Designing an antibody Fv against subunit III of a cbb3-type oxidase

The target is subunit III of the cbb3-type cytochrome c oxidase from Thermus, or possibly one domain of it.

Target sequence: MKRLMPLLAFLGLLALGQSPGAKLYSANCQSCHQATGQGLPGAFPPLTHLDKVVQAKGGREYLIRVVLYGLQGPLTVGGTTYNGVMPPFRQLRDQEVADLLNHVLTTFAKSKAKPISASEVKAQRAKALSPQDVLKSRPPVK

Starting antibody Fv: VH: QVQLVQSGAEVKKPGASVKVSCKAFGYTFTSDLMHWVRQAPGQGLEWVGWIFPRFGFTNYAQKFQGRVTMTRDTSISTAYMELSRLRSDDTAVYYCARNPISTINFDIWGQGTMVTVSS VL: DIQMTQSPSSVSASVGDRVTIACRASESVKKYLNWYQQRPGKAPQLLIYAASKLQSGVPSRFSGSGSGTDFTLTINSLQPEDFATYYCQQINEVPYTFGGGTKLEIK

Co-folded model of the target and the binder:
Amino acid sequence: MKRLMPLLAFLGLLALGQSPGAKLYSANCQSCHQATGQGLPGAFPPLTHLDKVVQAKGGREYLIRVVLYGLQGPLTVGGTTYNGVMPPFRQLRDQEVADLLNHVLTTFAKSKAKPISASEVKAQRAKALSPQDVLKSRPPVK
Amino acid sequence: QVQLVQSGAEVKKPGASVKVSCKAFGYTFTSDLMHWVRQAPGQGLEWVGWIFPRFGFTNYAQKFQGRVTMTRDTSISTAYMELSRLRSDDTAVYYCARNPISTINFDIWGQGTMVTVSS
Amino acid sequence: DIQMTQSPSSVSASVGDRVTIACRASESVKKYLNWYQQRPGKAPQLLIYAASKLQSGVPSRFSGSGSGTDFTLTINSLQPEDFATYYCQQINEVPYTFGGGTKLEIK
């Protein structure tokens, strides 16, 4: 299908494997949040509104906790309320959690925030939280 | 062909429970949401809830919270809806409906299961 | 909960007529609105999704329009098989509420 991808940029993109973050997203998150992080209204929230979250005080720590410990309870994203469960992924290694979050933040949320580091993830393992307490730690955002 | 085949009609007394099954054919059961919708005789449609079969996640209409349980068995591509503490106004046809993962619609419906609750 | 109001509740029409059915949401559902047809004794069938997109296999005489709170299903040149009940449904947020239905009867 070379004629369907006439630009070297498209061919180069196909020749590069998925980044570690993209592979982790595809394996762990895509079945709910979908291929472009768009979610499903009323079922799975979009991941496109996370720039304001990651920029808020406590937001980086919150996002790390969501991946590690899950999330449960009512959440409003983009004017739609979600009330479900996101499972924990604490079995992922610190660098894997960082790679996953950085993929989500850069690709779906279009964030220019400083990349999440593995040491930041490690710091959040010191005290496990319930999914409900993770939600309570969400910074106020619109 | 994609289809959903439901269990047969049920007659129950008030206070009992009913469990309706919905077997999926012709698509990847674990990749799409399954919804349950009911219709009382001569009435409109009422959404009960959904299950995501891959993980077993559920979301129930508040009206049914505490009385409904949705489960699935992925080895036989079957979803279940159980409704407890039945009352006469639970008499309805109960439908399962597929919601494809990439769209927001109920594109394939089961044939319906009549549940009659009478003394 | 978002309440969906359909009008009229019933309509009598002849084969060949054009029929319009309205659906109003109590608050914006954006374009997240579906239309279903239900023939007597049968399960509902999807006609229109995302307010205006025709489901595969549905005849082109069906069309949907609207966004926000006001939506319309139009059936051009009615056929005998179109005499059924029609439901709108919002899918913007749970619970995914339905309109009360519009029964289309032969005149």

The target site lies mostly in loops, comprising Gln34, Leu40 through Phe44, Asn83 through Val85, and Pro87. Helices contribute Asn28, Ser31 and Cys32, while Thr80 and Thr81 sit in a strand.

The prefixes H: and L: mark the binder's heavy and light chains, and unprefixed residues belong to the target. Numbering is sequential along each chain. All structures and binding outcomes here are computed predictions, untested by experiment. The starting design, which has no reliably modelled binding position, is the current lead at the outset.

Problem 1. Does the variant with H:F52N and H:F55L gain or lose predicted affinity compared with the current lead?

Solution. It loses predicted affinity and is dropped. Both mutations remove aromatic rings from CDR-H2, but neither design docks reliably, so contacts cannot explain the loss.

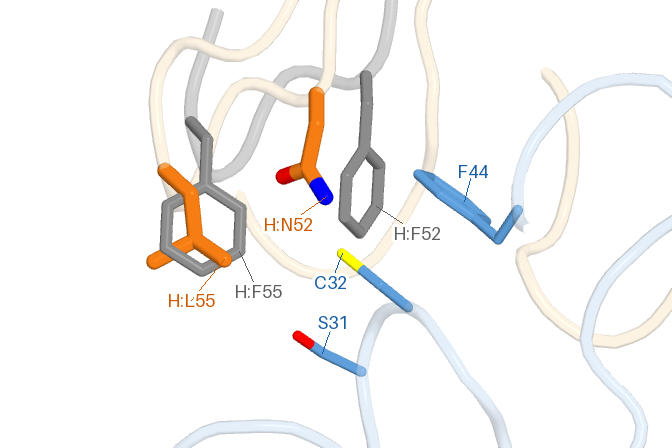
H:F52N and H:F55L, with old side chains gray, new ones orange, and target Ser31, Cys32 and Phe44 blue. Here and below, any dashes link polar atoms that lie close in one sampled model; the discussion ignores those that don't recur across predictions.

Problem 2. Imagine a binder differing from the current lead only by H:F52S. How would its affinity compare?

Solution. Its predicted affinity is lower, and the lead stays. Again there are no trustworthy contacts, but this single mutation suggests that a small polar side chain cannot replace the ring of H:Phe52.

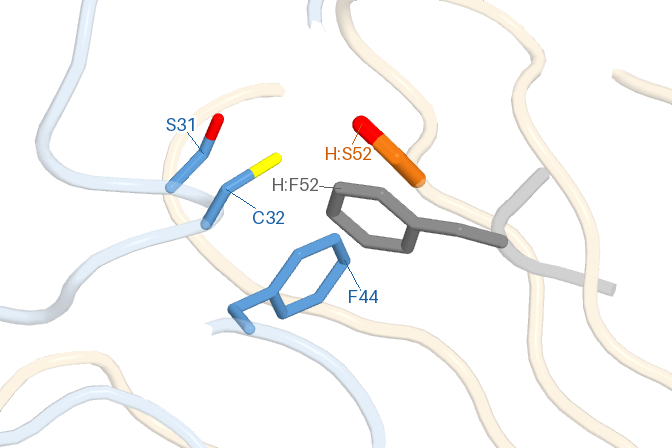
H:F52S with target Ser31, Cys32 and Phe44.

Problem 3. What is your best estimate: does H:F57M strengthen, weaken or preserve binding?

Solution. It strengthens predicted binding and becomes the current lead. The binder now docks convincingly, with H:Met57 of CDR-H2 against target Phe44. A flexible hydrophobic chain may fit here more easily than a rigid ring.

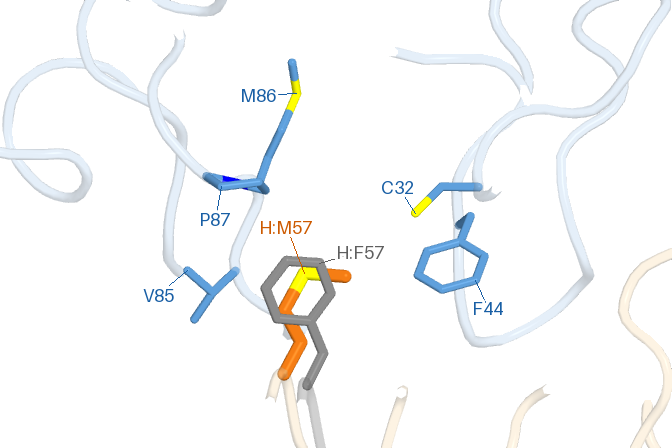
H:F57M with target Cys32, Phe44, Val85, Met86 and Pro87.

Problem 4. Is affinity gained or lost with H:W50R and H:N59T?

Solution. Neither; predicted affinity is roughly conserved, and the lead stays. In CDR-H2, H:Trp50 lies against target Ala43 and Phe44, whereas arginine keeps the Ala43 contact and hydrogen-bonds to the Gly42 backbone. H:Thr59 gives up asparagine's hydrogen bond to the Asn83 backbone, and H:Arg54 stops packing against Ser31. The gains and losses may cancel.

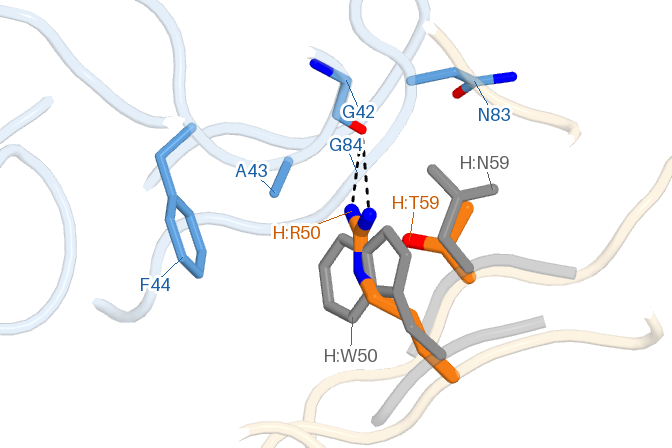
H:W50R and H:N59T with target Gly42, Ala43, Phe44, Asn83 and Gly84.

Problem 5. Suppose the current lead acquires H:I104Y and L:N92Y. How would its affinity compare?

Solution. Modelled affinity is comparable, so neither is kept. In CDR-H3, H:Tyr104 retains isoleucine's contacts with target Leu40 and Pro41 and adds a hydrogen bond to the Pro41 backbone. In CDR-L3, L:Tyr92 rests on Pro41, which asparagine only grazes. Elsewhere, H:Met57 reaches Val85, H:Asn59 switches its hydrogen bond from the Asn83 backbone to that of Gly42, and H:Ile101 loses its packing with Phe44. The interface rearranges without a clear benefit.

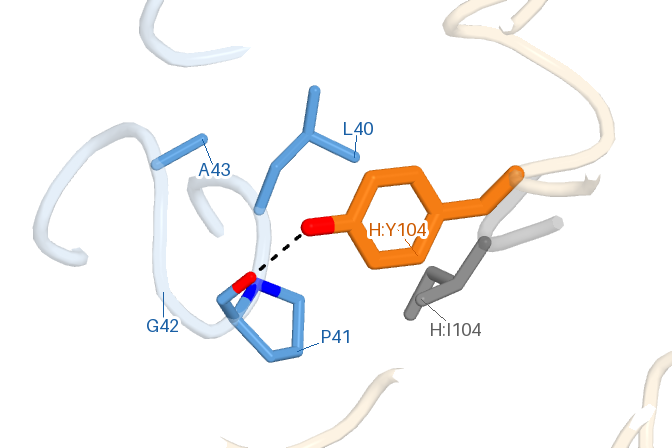
H:I104Y with target Leu40, Pro41, Gly42 and Ala43.

Problem 6. Would you expect H:L33D with H:M57K to strengthen, weaken or preserve binding?

Solution. The pair greatly weakens predicted binding and is discarded. H:Leu33 in CDR-H1 sits against target Leu40 and Phe44, and H:Met57 also meets Phe44. The variant no longer docks reliably, plausibly because charges are costly to bury against this hydrophobic patch.

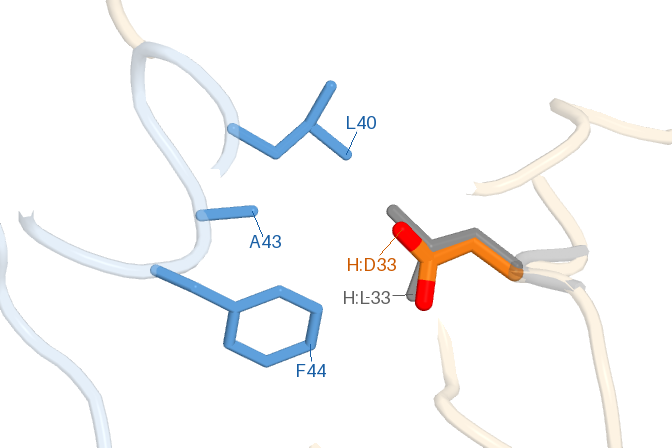
H:L33D, laid onto the earlier design's pose, with target Leu40, Ala43 and Phe44.

Problem 7. Does a variant carrying H:F52S and L:Y96F gain or lose affinity?

Solution. It loses a great deal of predicted affinity, and the lead stands. H:Phe52 contacts target Cys32 and Phe44, while L:Tyr96 in CDR-L3 lies against Gly42 and hydrogen-bonds to the Pro41 backbone. Serine removes the first residue's ring and phenylalanine removes the second's hydroxyl. Either could contribute to the loss of a dependable binding position.

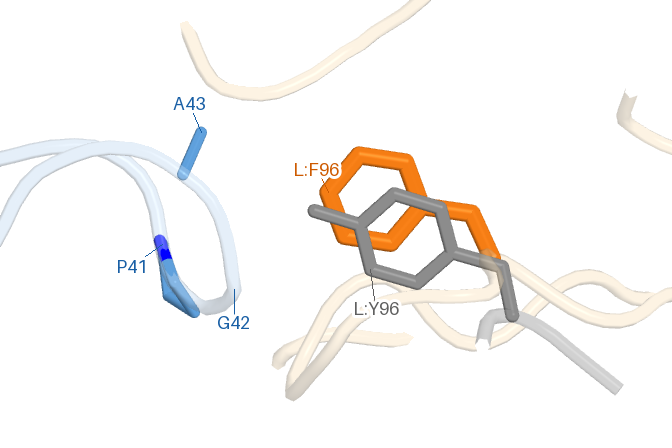
L:Y96F with target Pro41, Gly42 and Ala43.

Problem 8. If L:N92M is the only difference from the current lead, how does affinity compare?

Solution. Predicted affinity is roughly unchanged, and the mutation is not kept. Both side chains merely brush target Pro41, Gly42 and Thr80, so the added hydrophobicity appears to go unused. H:Ile104 also slips off Pro41, without evident cost.

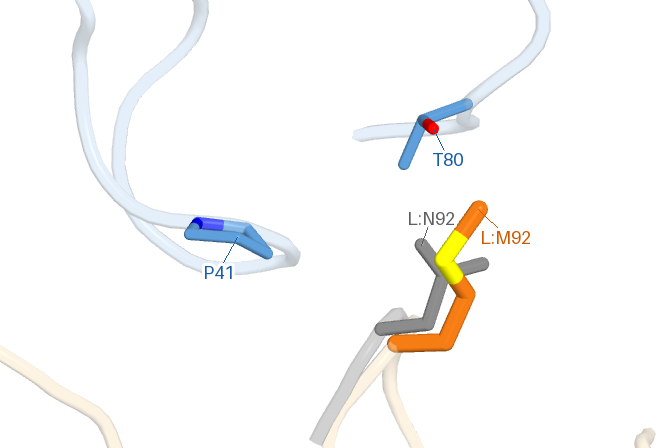
L:N92M with target Pro41 and Thr80.

Problem 9. By your estimate, do H:W50M and H:M57L strengthen, weaken or preserve binding?

Solution. They strengthen predicted binding, and both enter the current lead. H:Met50 keeps tryptophan's contact with target Ala43 but not Phe44, and H:Leu57 meets Val85 and Pro87 in place of Phe44. Packing also lapses between H:Arg54 and Ser31, H:Ile101 and Phe44, and H:Ile104 and Pro41. A better fit against the Val85 loop may outweigh these losses, but the trial isolates neither mutation.

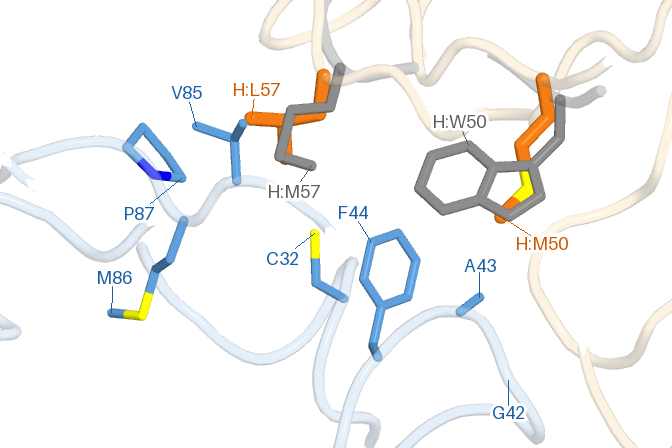
H:M57L and H:W50M with target residues including Ala43, Phe44, Val85 and Pro87.

Problem 10. Does the binder gain or lose affinity with H:I104F and L:Y96A?

Solution. Predicted affinity falls sharply, so the lead stays. H:Ile104 contacts target Leu40 and L:Tyr96 hydrogen-bonds to the Pro41 backbone, but the variant cannot be placed reliably. Since trial 5 tolerates a ring at H:104, losing the tyrosine is the likelier cause.

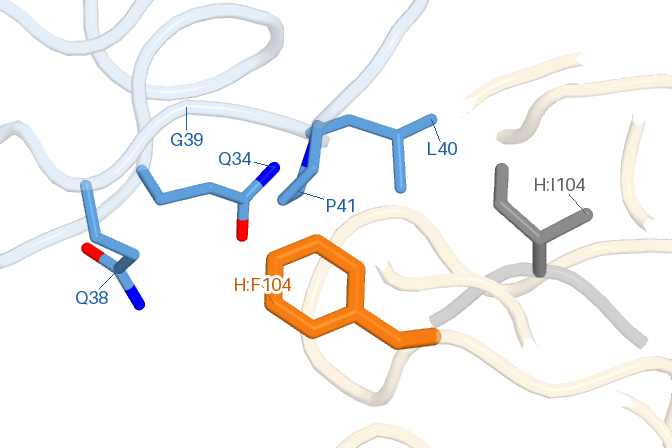
H:I104F with target Gln34, Gln38, Gly39, Leu40 and Pro41.

Problem 11. Picture the current lead with H:S102Y and L:Y96E. How would its affinity compare?

Solution. Its computed affinity is much lower, and both are dropped. H:Ser102 in CDR-H3 only skims target Gln34 and Leu40, where tyrosine adds considerable bulk. At L:96, a charged glutamate cannot donate tyrosine's hydrogen bond to the Pro41 backbone. The variant's docking is uncertain, and either mutation could be responsible.

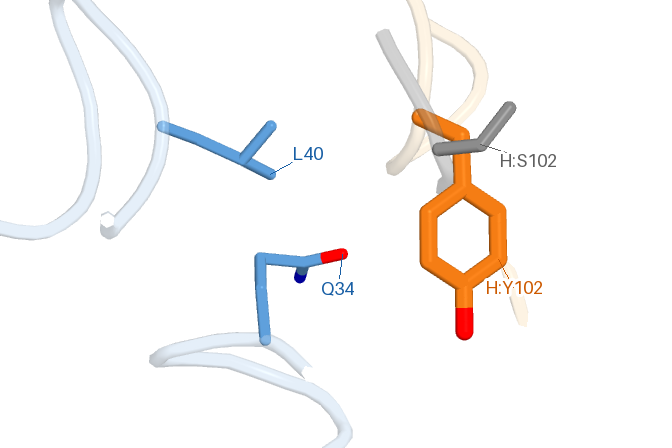
H:S102Y with target Gln34 and Leu40.

Problem 12. Are H:R54T and L:V94L likely to strengthen, weaken or preserve binding?

Solution. They severely weaken modelled binding and are discarded. In the current lead, H:Arg54 of CDR-H2 hydrogen-bonds to target Ser31 and the Ala27 backbone, while L:Val94 of CDR-L3 grazes Gly42. Threonine may be too short to reach, or leucine may crowd the loop; the variant gives no dependable structure to settle this.

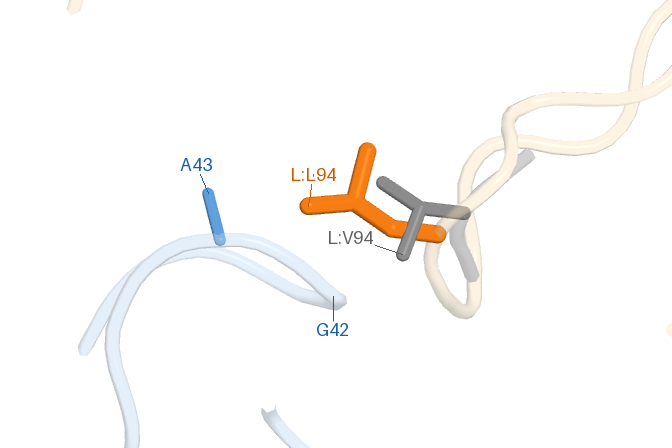
L:V94L with target Gly42 and Ala43.

Problem 13. Does the H:I101M variant gain or lose affinity?

Solution. It gains predicted affinity and becomes the current lead. H:Ile101 in CDR-H3 makes only glancing contact with target Ser31, Gln34, Leu40 and Phe44. Methionine settles against Leu40 and Phe44, probably because its unbranched chain reaches farther.

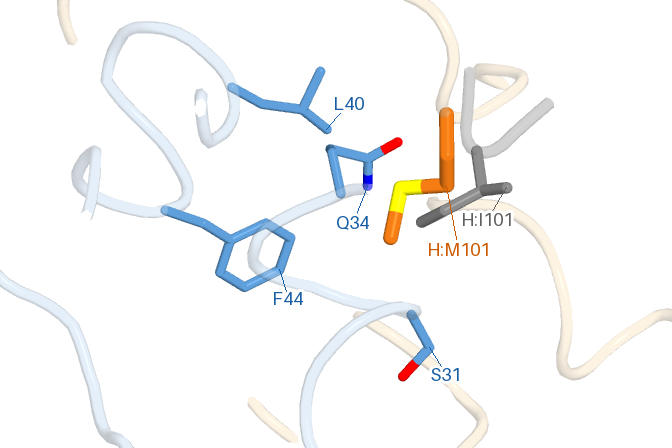
H:I101M with target Ser31, Gln34, Leu40 and Phe44.

Problem 14. Imagine adding H:M101Q and L:E93H. How would affinity compare with the current lead?

Solution. Predicted affinity is lower, so the lead stands. H:Gln101 abandons target Leu40 and Phe44 and only brushes Ser31 and Gln34. In CDR-L3, L:His93 rests against Thr80, which glutamate scarcely reaches. Glutamine is about as long as methionine, suggesting that H:101 needs hydrophobicity as well as reach, though the light-chain mutation may contribute.

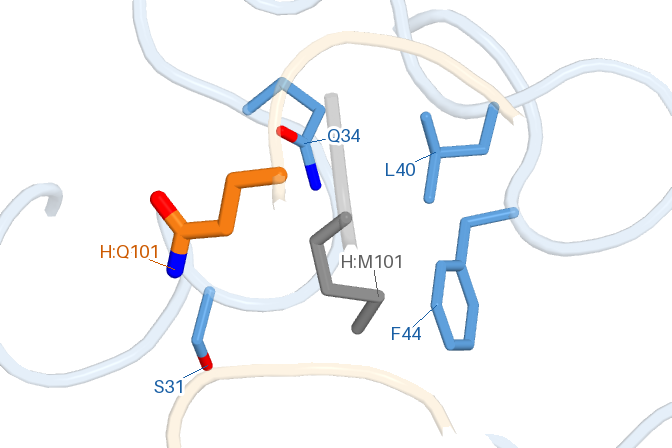
H:M101Q with target Ser31, Gln34, Leu40 and Phe44.

Problem 15. What is your estimate for H:N99H with H:P100R: stronger, weaker or preserved binding?

Solution. Stronger, by this prediction, and both CDR-H3 mutations are carried forward. Neither original residue contacts the target steadily, nor does H:Arg100, but H:His99 lies against target Leu40. In addition, H:Leu33 gains packing with Leu40, H:Ile104 returns to Pro41, and L:Asn92 forms a backbone-to-backbone hydrogen bond with Gly42. The histidine ring may fill a gap, and removing proline may let the loop resettle; their effects are not separated.

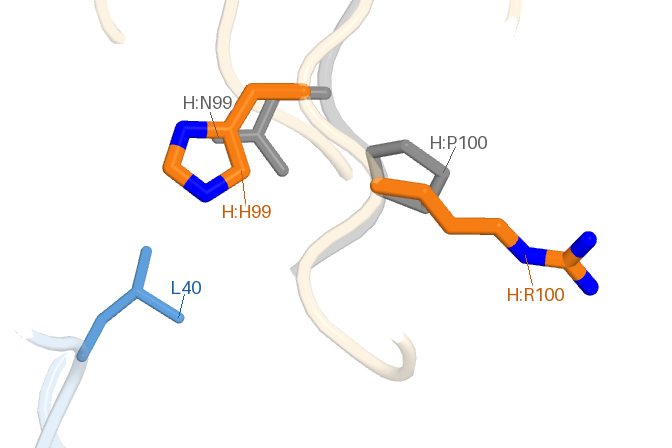
H:N99H and H:P100R with target Leu40.

Problem 16. Is affinity gained or lost with H:F55L alone?

Solution. Neither; expected affinity is about the same, and the lead stays. H:Phe55 lies against target Cys32 and Pro87, which leucine only grazes, while L:Lys30 gains a hydrogen bond to Thr80. Either the ring contributes little or the new bond compensates.

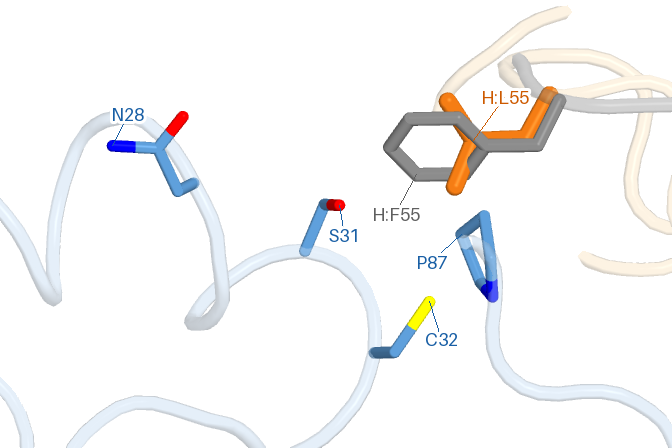
H:F55L with target Asn28, Ser31, Cys32 and Pro87.

Problem 17. Suppose the only changes are H:F52L and H:R54H. How would affinity compare?

Solution. Predicted affinity is lower, and neither is kept. H:Phe52 spans target Ser31, Cys32 and Phe44, whereas leucine retains only Phe44. H:His54 preserves arginine's contact with Ser31, and L:Lys30 gains a hydrogen bond to Thr80. Reduced coverage at H:52 is the likelier cause, in keeping with trial 2.

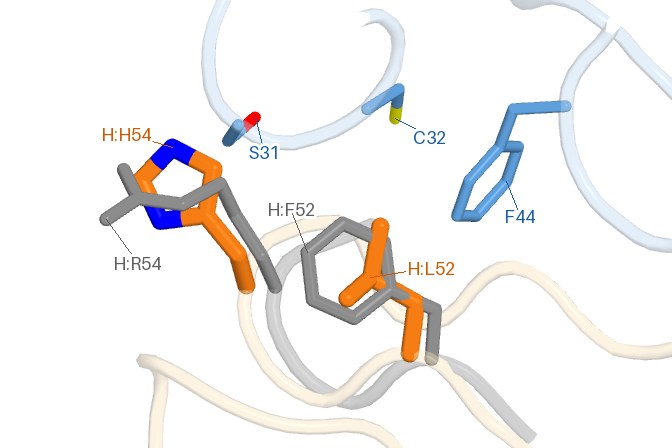
H:F52L and H:R54H with target Ser31, Cys32 and Phe44.

The best design overall comes from trial 15 and differs from the start by H:W50M, H:F57L, H:N99H, H:P100R and H:I101M. It is predicted to bind far better than the start, with a confidently modelled interface.

Final design: VH: QVQLVQSGAEVKKPGASVKVSCKAFGYTFTSDLMHWVRQAPGQGLEWVGMIFPRFGLTNYAQKFQGRVTMTRDTSISTAYMELSRLRSDDTAVYYCARHRMSTINFDIWGQGTMVTVSS VL: DIQMTQSPSSVSASVGDRVTIACRASESVKKYLNWYQQRPGKAPQLLIYAASKLQSGVPSRFSGSGSGTDFTLTINSLQPEDFATYYCQQINEVPYTFGGGTKLEIK

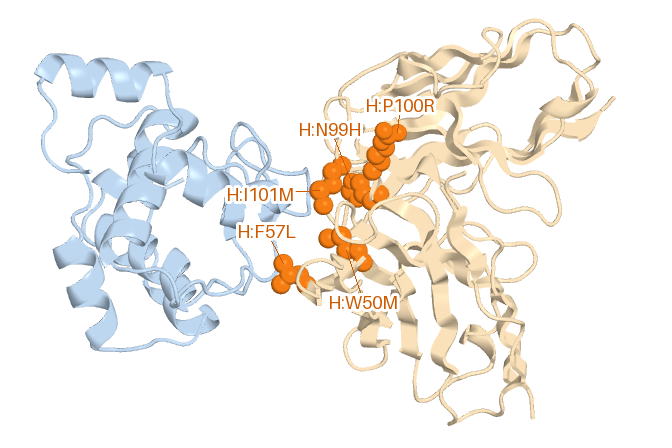
The whole final complex, with the target pale blue, the binder pale orange, and side chains that differ from the start as orange spheres.

The predictions favor hydrophobic cover over target Leu40 and Phe44, supplied by leucine at H:33, phenylalanine at H:52 and a long nonpolar chain at H:101. In the final model, H:Met101 joins H:His99 and H:Ile104 around Leu40. H:His99 is favored together with H:Arg100, as is the aliphatic pair of H:Met50 against Ala43 and H:Leu57 against Val85 and Pro87.

They also favor hydrogen bonds to the target's loop backbone, notably from L:Tyr96 to Pro41 and Ala43, supported by H:Asn59 and the backbone of L:Asn92. Every variant replacing L:Tyr96 fares far worse, although each carries a second mutation. H:55 and L:92 tolerate some side-chain variation. The changes to avoid, by these predictions, are removing the ring at H:52, placing charges at H:33 and H:57 together, and probably making H:101 polar or replacing L:Tyr96.